User: The target is a lipoyl domain-containing protein from Streptomyces pristinaespiralis: MAQTTVVTAARPGWVEDGQWDEFQLFVHLSVGAGDRVWKNQPLFDLETVKVRFEVPSPVEGKVLGVYVDDGARVGPNAPIMKIAF

The starting antibody Fv is: VH: EVKLLESGGGLVKPGGSLKLSCTASGISFDDIALSWVRQIPEKRLEWVASIYNEENAYYPDSVAGRFTISRDNVRNILYLQMSSLRSEDTALYYCARTTKFAYWGQGTLVTVSS VL: DIVMTQAAFSNPVTLGTSASISCRSTKSLVSPSGRTYLYWYLQKPGQSPQLLIYQLSKLFSGVPNRFSSSGSGTDFTLRISRVEAEDVGVYYCAQDLESPYTFGGGTKLEIK

A model of the two together, with the target as the first chain:
């Protein structure tokens, strides 16, 4: 039985908790549904004006689906994709 | 299908001003970052402005202080206000989606000449 | 500024054979996480640029898999297998690792 996890637009550790809600985030996808991914493989960036937050895969697995369109603005902690492992 | 359409280009004298517009179908400007990129005829492409939200815009040194990118999300229109124009600003100006520069309009020609 | 350099012309190719287009950057395009911020665009005659490849080697939606790209941190190659007439145009490499975002001068692909 496969396990799944949802990868979100989670706050980077160096960003204060209250500040994350103030960011306007744009998703720059690097993988899509059906792709196999390695643990720590970059899945997408969260872009602001000049800063990118690269988001790595927490697991080795297969991307089951992507909840957002490439380039779309997303809210803090929004679900981005689901991975089976 | 995403379509971007620029307008507002024309002939202007050095030191003059011009405002370009870009409209879209098939994509909402509310949810994306947008850019202007210019092309000197049959030559290189040059990024000239990006806007990530209503208040956050970014420019290369070559146009900083002279160009202003803005948008009207109600009307789904992107703008580029150009001032203090110089002959080297002569180019075909494209609007594009900033992320990956994935979608481009057809361009609008700006000619700066006495 | 990161300068992207391309030759202005490729050698003319016969339809159905392969072509290669080179691009060089003055600085590594590899981020600390290992991602390479290199992009390829095609501008067909009379048209605006269109995205072919993003992040070094990933095909944009709708782009045929006869296009591929590889490279190191500063040296990049676009390869087109089985060149077709519709592939004629100018190919640009670009980087968005850091501002200002920059493009190569373009390489024109010609058919014999």
């Amino acid at each position: 039985m496969a396990q799944t996890t949802v990868v979100t637009a989670a706050r980077p550790g160096w960003v204060e908790d209250g500040q994350w809600d103030e960011f306007q985030l744009f998703v720059h996808l690097s993988v899509g549904a059906g792709d196999r991914v390695w643990k720590n493989q970059p899945l997408f960036d969260l872009e602001t004006v000049k800063v990118r937050f690269e988001v790595p895969s927490p697991v080795e697995g297969k991307v089951l689906g992507v909840y957002v369109d490439d380039g779309a603005r997303v809210g803090p902690n929004a679900p981005i994709m689901k991975i089976a492992f | 299908e995403v379509k971007l359409l620029e307008s507002g280009g024309g002939l202007v004298k050095p030191g003059g001003s011009l405002k370009l517009s870009c409209t879209a179908s098939g994509i909402s400007f509310d949810d994306i970052a947008l850019s202007w990129v210019r092309q000197i005829p049959e030559k290189r492409l040059e990024w000239v402005a990006s806007i990530y939200n209503e208040e956050n815009a970014y420019y290369p040194d070559s146009v900083a202080g002279r160009f202003t990118i803005s948008r009207d999300n109600v009307r789904n229109i992107l703008y580029l206000q150009m001032s203090s124009l110089r002959s080297e600003d002569t180019a075909l100006y494209y609007c594009a989606r900033t992320t990956k520069f994935a979608y481009w309009g057809q361009g609008t020609l700006v000619t700066v000449s006495s | 500024d990161i300068v992207m350099t391309q030759a202005a012309f490729s050698n003319p190719v016969t339809l159905g054979t392969s072509a290669s287009i080179s691009c060089r950057s003055t600085k590594s395009l590899v981020s600390p996480s290992g991602r390479t911020y290199l992009y390829w665009y095609l501008q067909k005659p009379g048209q605006s640029p269109q995205l072919l490849i993003y992040q070094l080697s990933k095909l944009f939606s709708g782009v045929p898999n006869r296009f591929s790209s590889s490279g190191s941190g500063t040296d990049f190659t676009l390869r087109i297998s089985r060149v077709e007439a519709e592939d004629v145009g100018v190919y640009y490499c670009a980087q968005d690792l850091e501002s200002p975002y920059t493009f190569g001068g373009g390489t024109k692909l010609e058919i014999k």

What is the site like?

Expert: It spans strands and loops, mixing acidic Asp45, Glu47, Glu54 and Asp70 with Arg52, Arg73, His28 and hydrophobic Phe26 and Val49. Antibody residues are marked HC (heavy chain) or LC (light chain), unmarked residues are the target's, and numbering is sequential along each chain. All structures and binding effects here are computed, not measured.

User: Does LC S33K + R35K + Y37K weaken binding?

Expert: Yes, it is predicted to. This step puts three lysines in CDR-L1, but neither design can be placed reliably on the target, so contacts cannot explain the loss. The starting design remains the incumbent, the best so far.

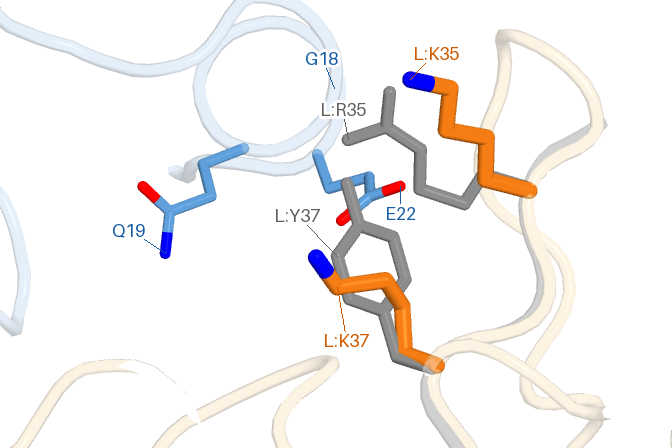
LC R35K and Y37K near Gly18, Gln19 and Glu22, with the old binder overlaid on the new pose, old side chains gray, new ones orange and target residues blue. In every panel, a dashed line is a polar contact in that particular model; the text goes by what most predictions agree on, which may be fewer bonds.

User: Would LC S99R outcompete the incumbent for the target?

Expert: Yes, the predictions suggest it would. A credible binding arrangement now emerges, with LC Arg99 in CDR-L3 hydrogen bonding to the Val49 backbone. Arginine's longer reach may provide an anchor that serine cannot. The replacement is kept.

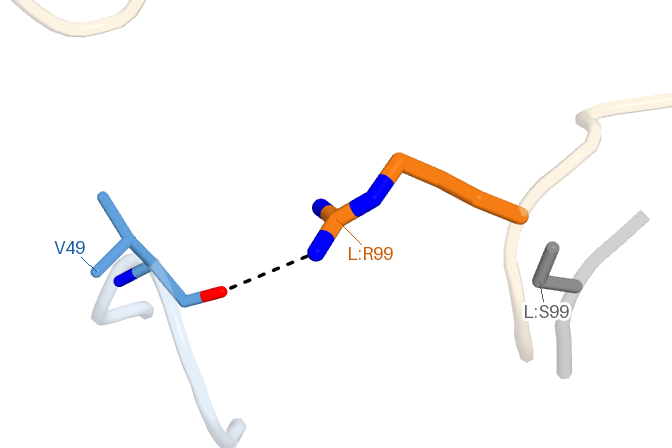
LC S99R beside Val49.

User: Would HC A33V + HC T99K + LC D96I bind any differently?

Expert: Yes, far more weakly, as modelled. In the incumbent, HC Ala33 in CDR-H1 rests against Phe26, HC Thr99 in CDR-H3 meets His28 and Gly71, and LC Asp96 in CDR-L3 forms a salt bridge with Arg52. The variant has no dependable placement. Crowding and lost charge pairing could both contribute.

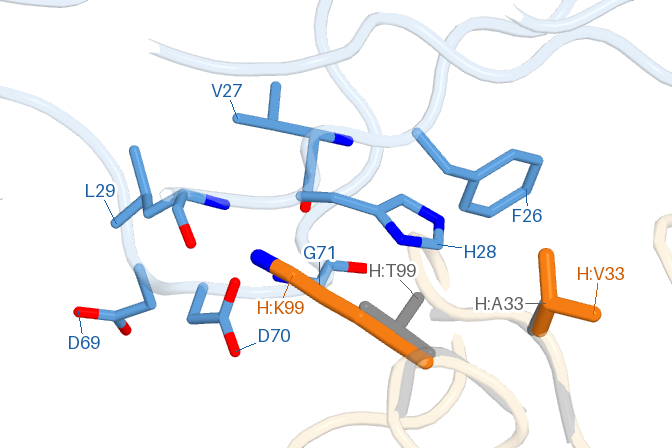
HC T99K and A33V overlaid on the earlier pose, near Phe26, His28 and Gly71.

User: Would HC N53S + HC R97F + LC S31I be expected to raise or lower binding?

Expert: Lower it, most likely by a lot. HC Asn53 in CDR-H2 and LC Ser31 in CDR-L1 only graze Gln24 and Glu54, respectively, whereas HC Arg97 in CDR-H3 holds Asp70 by a salt bridge and a backbone hydrogen bond. Phenylalanine can supply neither, making it a suspect, though the variant's own contacts are uncertain.

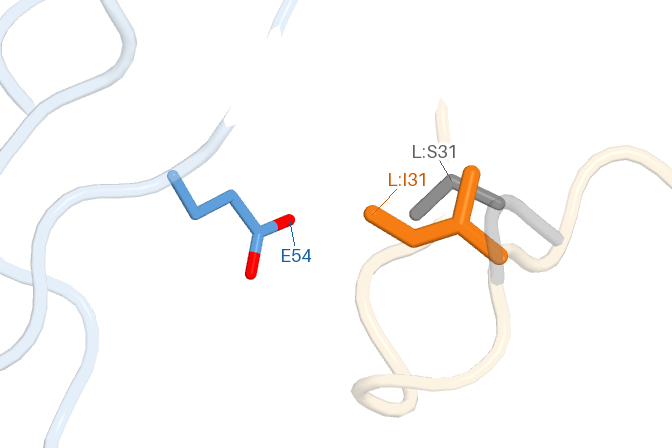
LC S31I overlaid on the earlier pose, near Glu54.

User: What is the net effect of HC K100R?

Expert: A large predicted loss in binding. HC Lys100 in CDR-H3 pairs with Asp70 and hydrogen bonds to the Leu29 backbone. Arginine keeps the charge yet yields no reliable complex, suggesting that its broad, flat tip fits poorly where lysine's compact one sits.

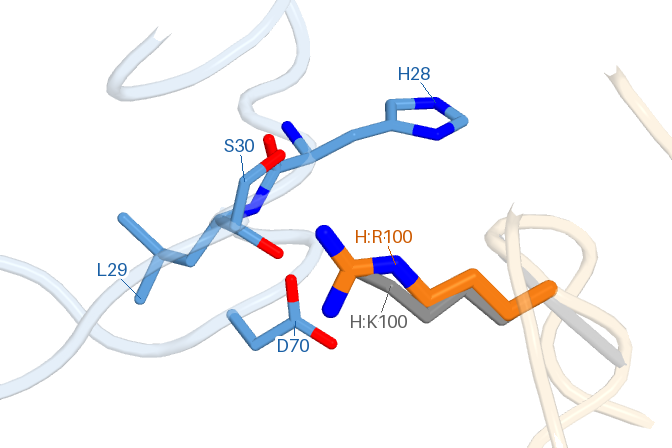
HC K100R overlaid on the earlier pose, near Leu29 and Asp70.

User: Verdict on HC Y52T + HC R97L + LC Y37F?

Expert: Strongly detrimental, by prediction. HC Tyr52 in CDR-H2 lies against Phe26, Glu47 and Val49 and hydrogen bonds to Glu47. LC Tyr37 in CDR-L1 bonds to Asp45 and leans on Arg52. This step removes the first ring, the second's hydroxyl and HC Arg97's charge at Asp70. The placement becomes uncertain, and no single replacement can be blamed.

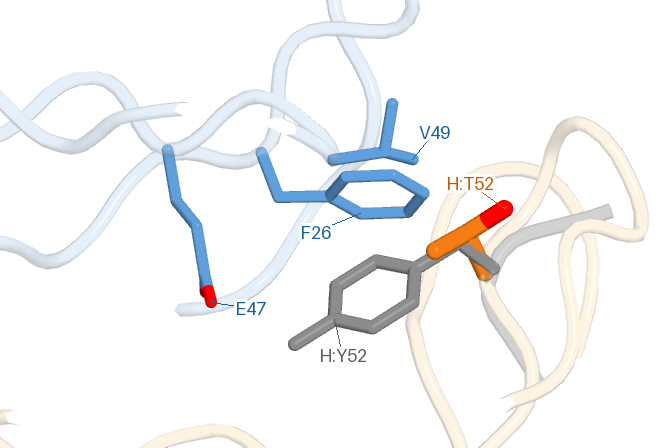
HC Y52T overlaid on the earlier pose, near Phe26, Glu47 and Val49.

User: Does HC K100Y weaken binding?

Expert: Yes, a steep drop is predicted, with no settled arrangement. A bulky, neutral ring cannot reproduce lysine's salt bridge to Asp70 and probably fits badly beside Leu29.

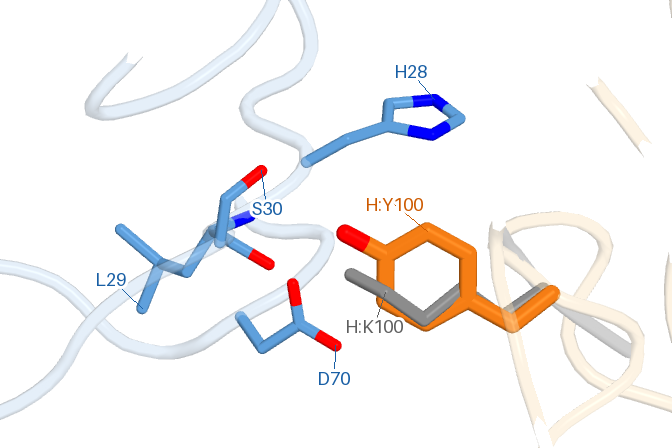
HC K100Y overlaid on the earlier pose, near Leu29 and Asp70.

User: Would LC Y39N outcompete the incumbent?

Expert: No, it is expected to lose badly. LC Tyr39 in CDR-L1 only brushes Arg52, yet asparagine leaves the complex ill defined. That light contact does not explain the loss; perhaps the ring supports neighbouring loops.

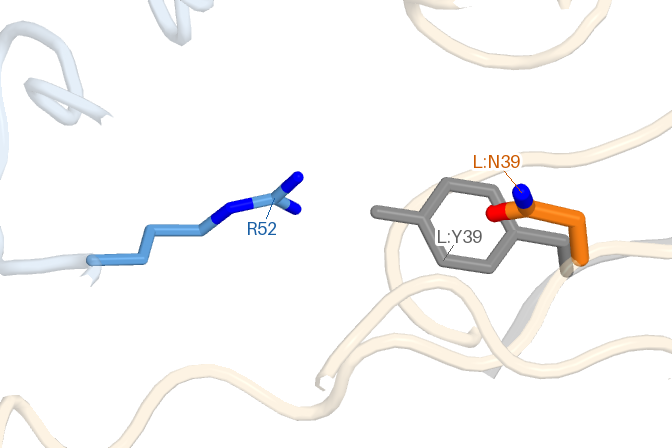
LC Y39N beside Arg52.

User: Would HC Y52R bind any differently?

Expert: Yes, far more weakly in the prediction, and without a clear placement. Arginine could in principle pair with Glu47, but it is probably a poor substitute for an aromatic ring against Phe26 and Val49.

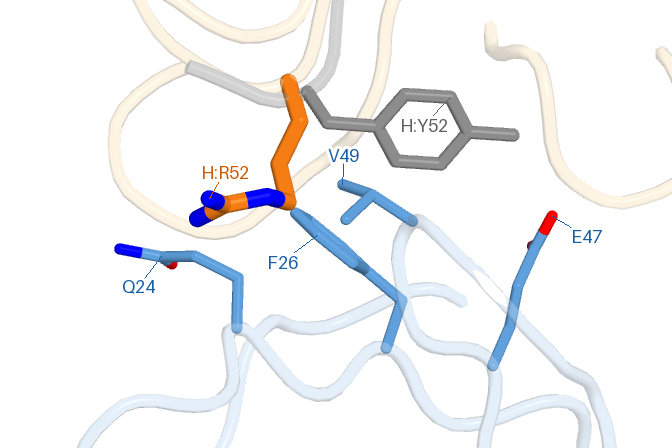
HC Y52R overlaid on the earlier pose, near Phe26, Glu47 and Val49.

User: Would LC Y37P be expected to raise or lower binding?

Expert: Lower it, most likely sharply. Proline offers neither the hydroxyl for Asp45 nor the aromatic face for Arg52, and it may distort CDR-L1. No trustworthy new contacts emerge.

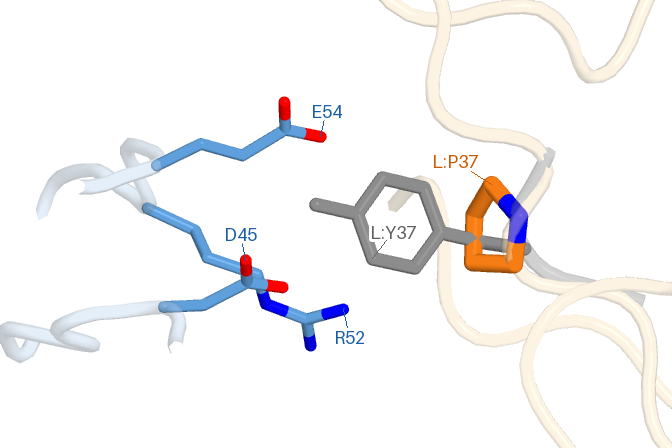
LC Y37P overlaid on the earlier pose, near Asp45, Arg52 and Glu54.

User: What is the net effect of LC S33T?

Expert: Essentially none is predicted. Both hydroxyl side chains hydrogen bond to Glu54 from CDR-L1. Threonine adds some packing there without evident benefit, so the incumbent still carries only LC S99R.

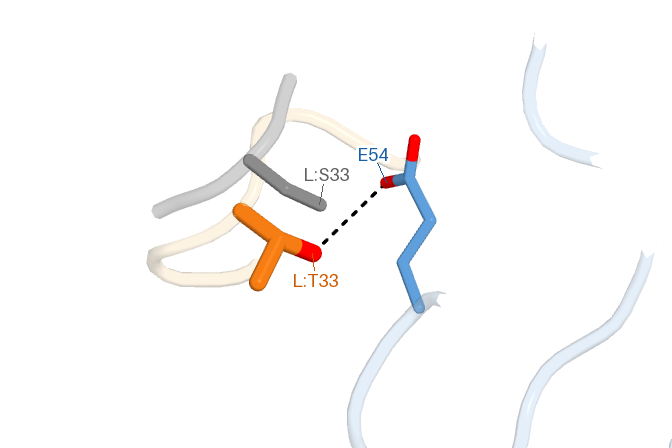
LC S33T beside Glu54.

User: Verdict on HC K100E?

Expert: Highly detrimental, as computed. The variant cannot be placed with confidence, and reversing the charge presumably turns attraction to Asp70 into repulsion. With arginine and tyrosine also losing, this position seems to need both lysine's charge and its shape.

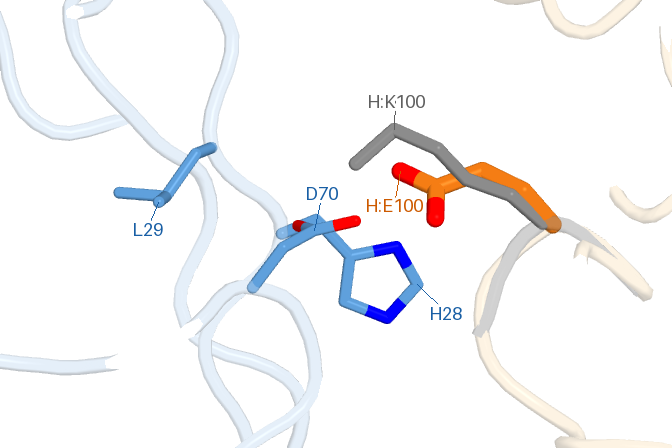
HC K100E overlaid on the earlier pose, near His28, Leu29 and Asp70.

User: Does HC I32Y weaken binding?

Expert: No, it greatly strengthens predicted binding. HC Ile32 in CDR-H1 hardly reaches Phe26 and Gly71, whereas tyrosine settles against Gly71 and Ala72. These small residues likely leave an open surface that a flat ring covers well. This variant becomes the incumbent.

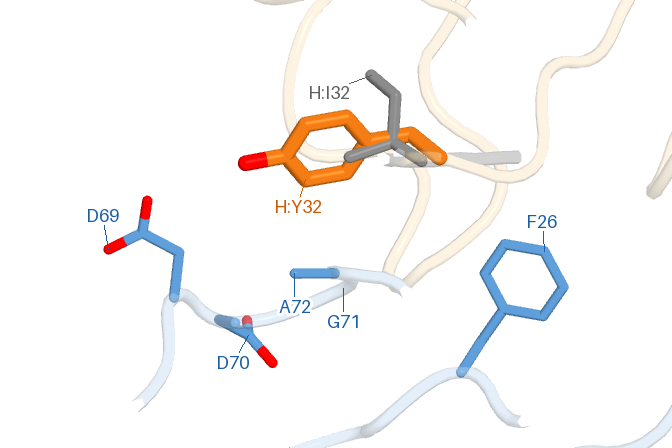
HC I32Y near Phe26, Gly71 and Ala72.

User: Would HC Y32I + LC Y37E + LC D96E outcompete the incumbent?

Expert: No, it is predicted to fall far behind. It undoes the previous gain, puts an acid where LC Tyr37 now bonds to both Asp45 and Glu54, and lengthens Arg52's salt-bridge partner. Charge repulsion may add to the reversal's cost, but the new contacts are unresolved.

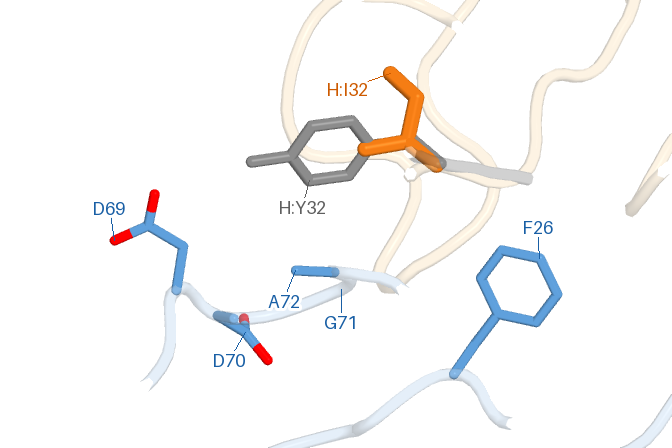
HC Y32I overlaid on the earlier pose, near Gly71 and Ala72.

User: Would HC R97K + LC S31D + LC Y101N bind any differently?

Expert: Yes, modelled binding is much weaker. In the incumbent, HC Arg97 grips Asp70, LC Ser31 hydrogen bonds to Glu54, and LC Tyr101 in CDR-L3 bonds to Glu47. The variant finds no convincing fit. Aspartate may repel Glu54 and the shorter replacements may miss their partners, but this step cannot separate those effects.

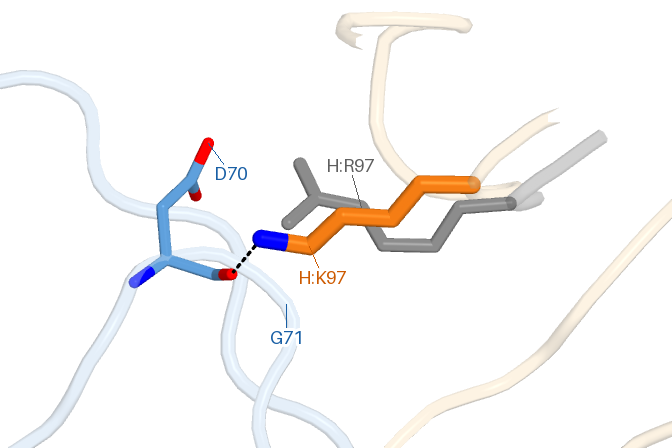
HC R97K near Asp70 and Gly71.

User: Would LC E98R be expected to raise or lower binding?

Expert: Lower it, most likely. LC Glu98 in CDR-L3 skims Arg52, while arginine makes no lasting contact. Elsewhere, His28 loses its hydrogen bonds to HC Lys100 and LC Tyr39, along with its packing against that lysine, so the cost may be indirect.

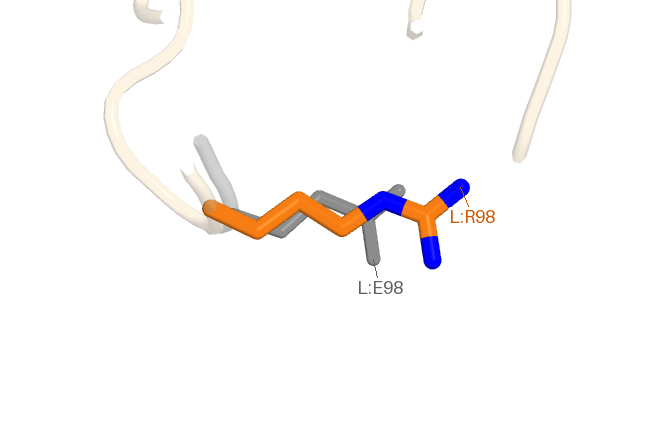
LC E98R, with no target residue near enough to draw.

User: What is the net effect of LC L97Y?

Expert: No net change in predicted binding. LC Leu97 in CDR-L3 bonds to Arg52 through its own backbone, whereas tyrosine has no consistent contact. LC Tyr37's packing against Asp45 and LC Tyr101's bond to Glu47 also disappear. The contacts do not explain the tie, and the incumbent stays.

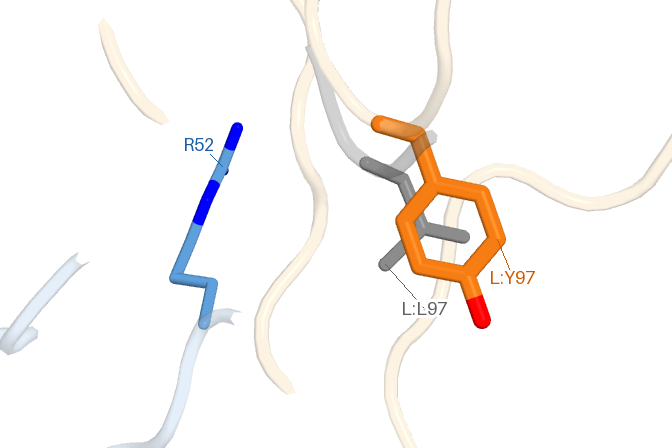
LC L97Y beside Arg52.

User: Verdict on HC D30E + N53D + Y58A?

Expert: Strongly beneficial in the predictions, and all three are kept. In CDR-H1, HC Glu30 retains the backbone hydrogen bond to Arg73, while the salt bridge passes to HC Asp31. In CDR-H2, HC Asp53 gives up asparagine's hydrogen bond and close packing with Gln24, and HC Ala58 loses tyrosine's bond and packing with Val49.

HC Tyr52 gains contact with Thr48 but leaves Glu47, which also loses its bond to LC Tyr101 and now lies near the like-charged LC Asp96. The interface may have resettled favorably, but these contacts do not readily explain the gain, and no replacement earns individual credit.

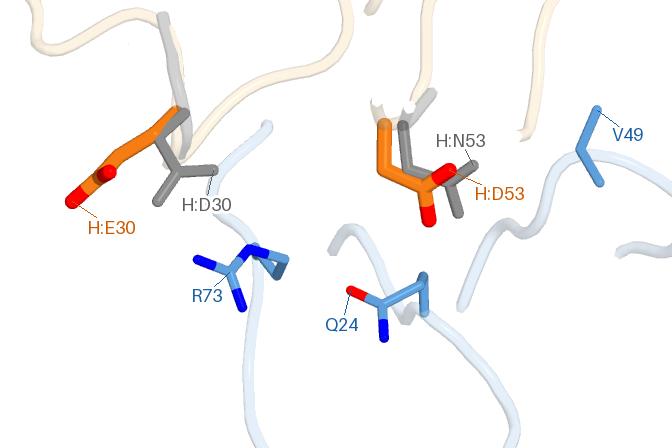
HC D30E and N53D with Gln24, Val49 and Arg73.

User: Which design is best overall?

Expert: The one carrying LC S99R and HC D30E + I32Y + N53D + Y58A. It has a confidently modelled interface and is predicted to bind far better than the start.

Its sequence is: VH: EVKLLESGGGLVKPGGSLKLSCTASGISFEDYALSWVRQIPEKRLEWVASIYDEENAAYPDSVAGRFTISRDNVRNILYLQMSSLRSEDTALYYCARTTKFAYWGQGTLVTVSS VL: DIVMTQAAFSNPVTLGTSASISCRSTKSLVSPSGRTYLYWYLQKPGQSPQLLIYQLSKLFSGVPNRFSSSGSGTDFTLRISRVEAEDVGVYYCAQDLERPYTFGGGTKLEIK

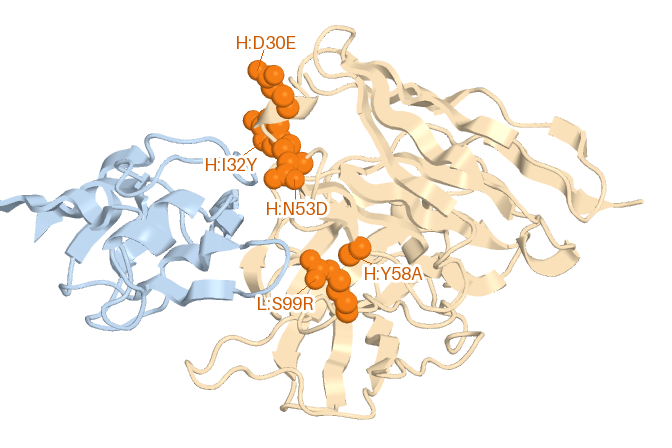
The whole final complex, with the target pale blue, the binder pale orange and side chains that differ from the start as orange spheres.

User: What does this target want from a binder?

Expert: The predictions favor precisely fitted positive charges and well-placed tyrosines. Single replacements support HC Lys100 at Asp70, His28 and Leu29, and LC Arg99 reaching the Val49 backbone. They also support HC Tyr32 over Gly71 and Ala72, with a bond to Asp69; HC Tyr52 against Phe26, Thr48 and Val49; LC Tyr37 among Asp45, Arg52 and Glu54; and LC Tyr39 by His28.

Less directly, they favor HC Arg97 at Asp70, HC Asp31 at Arg73, small hydroxyl side chains at LC positions 31 and 33 facing Glu54, and HC Glu30, Asp53 and Ala58 as a set. They argue against removing the supported tyrosines, treating arginine and lysine as interchangeable, or adding positive charge simply because much of the site is acidic.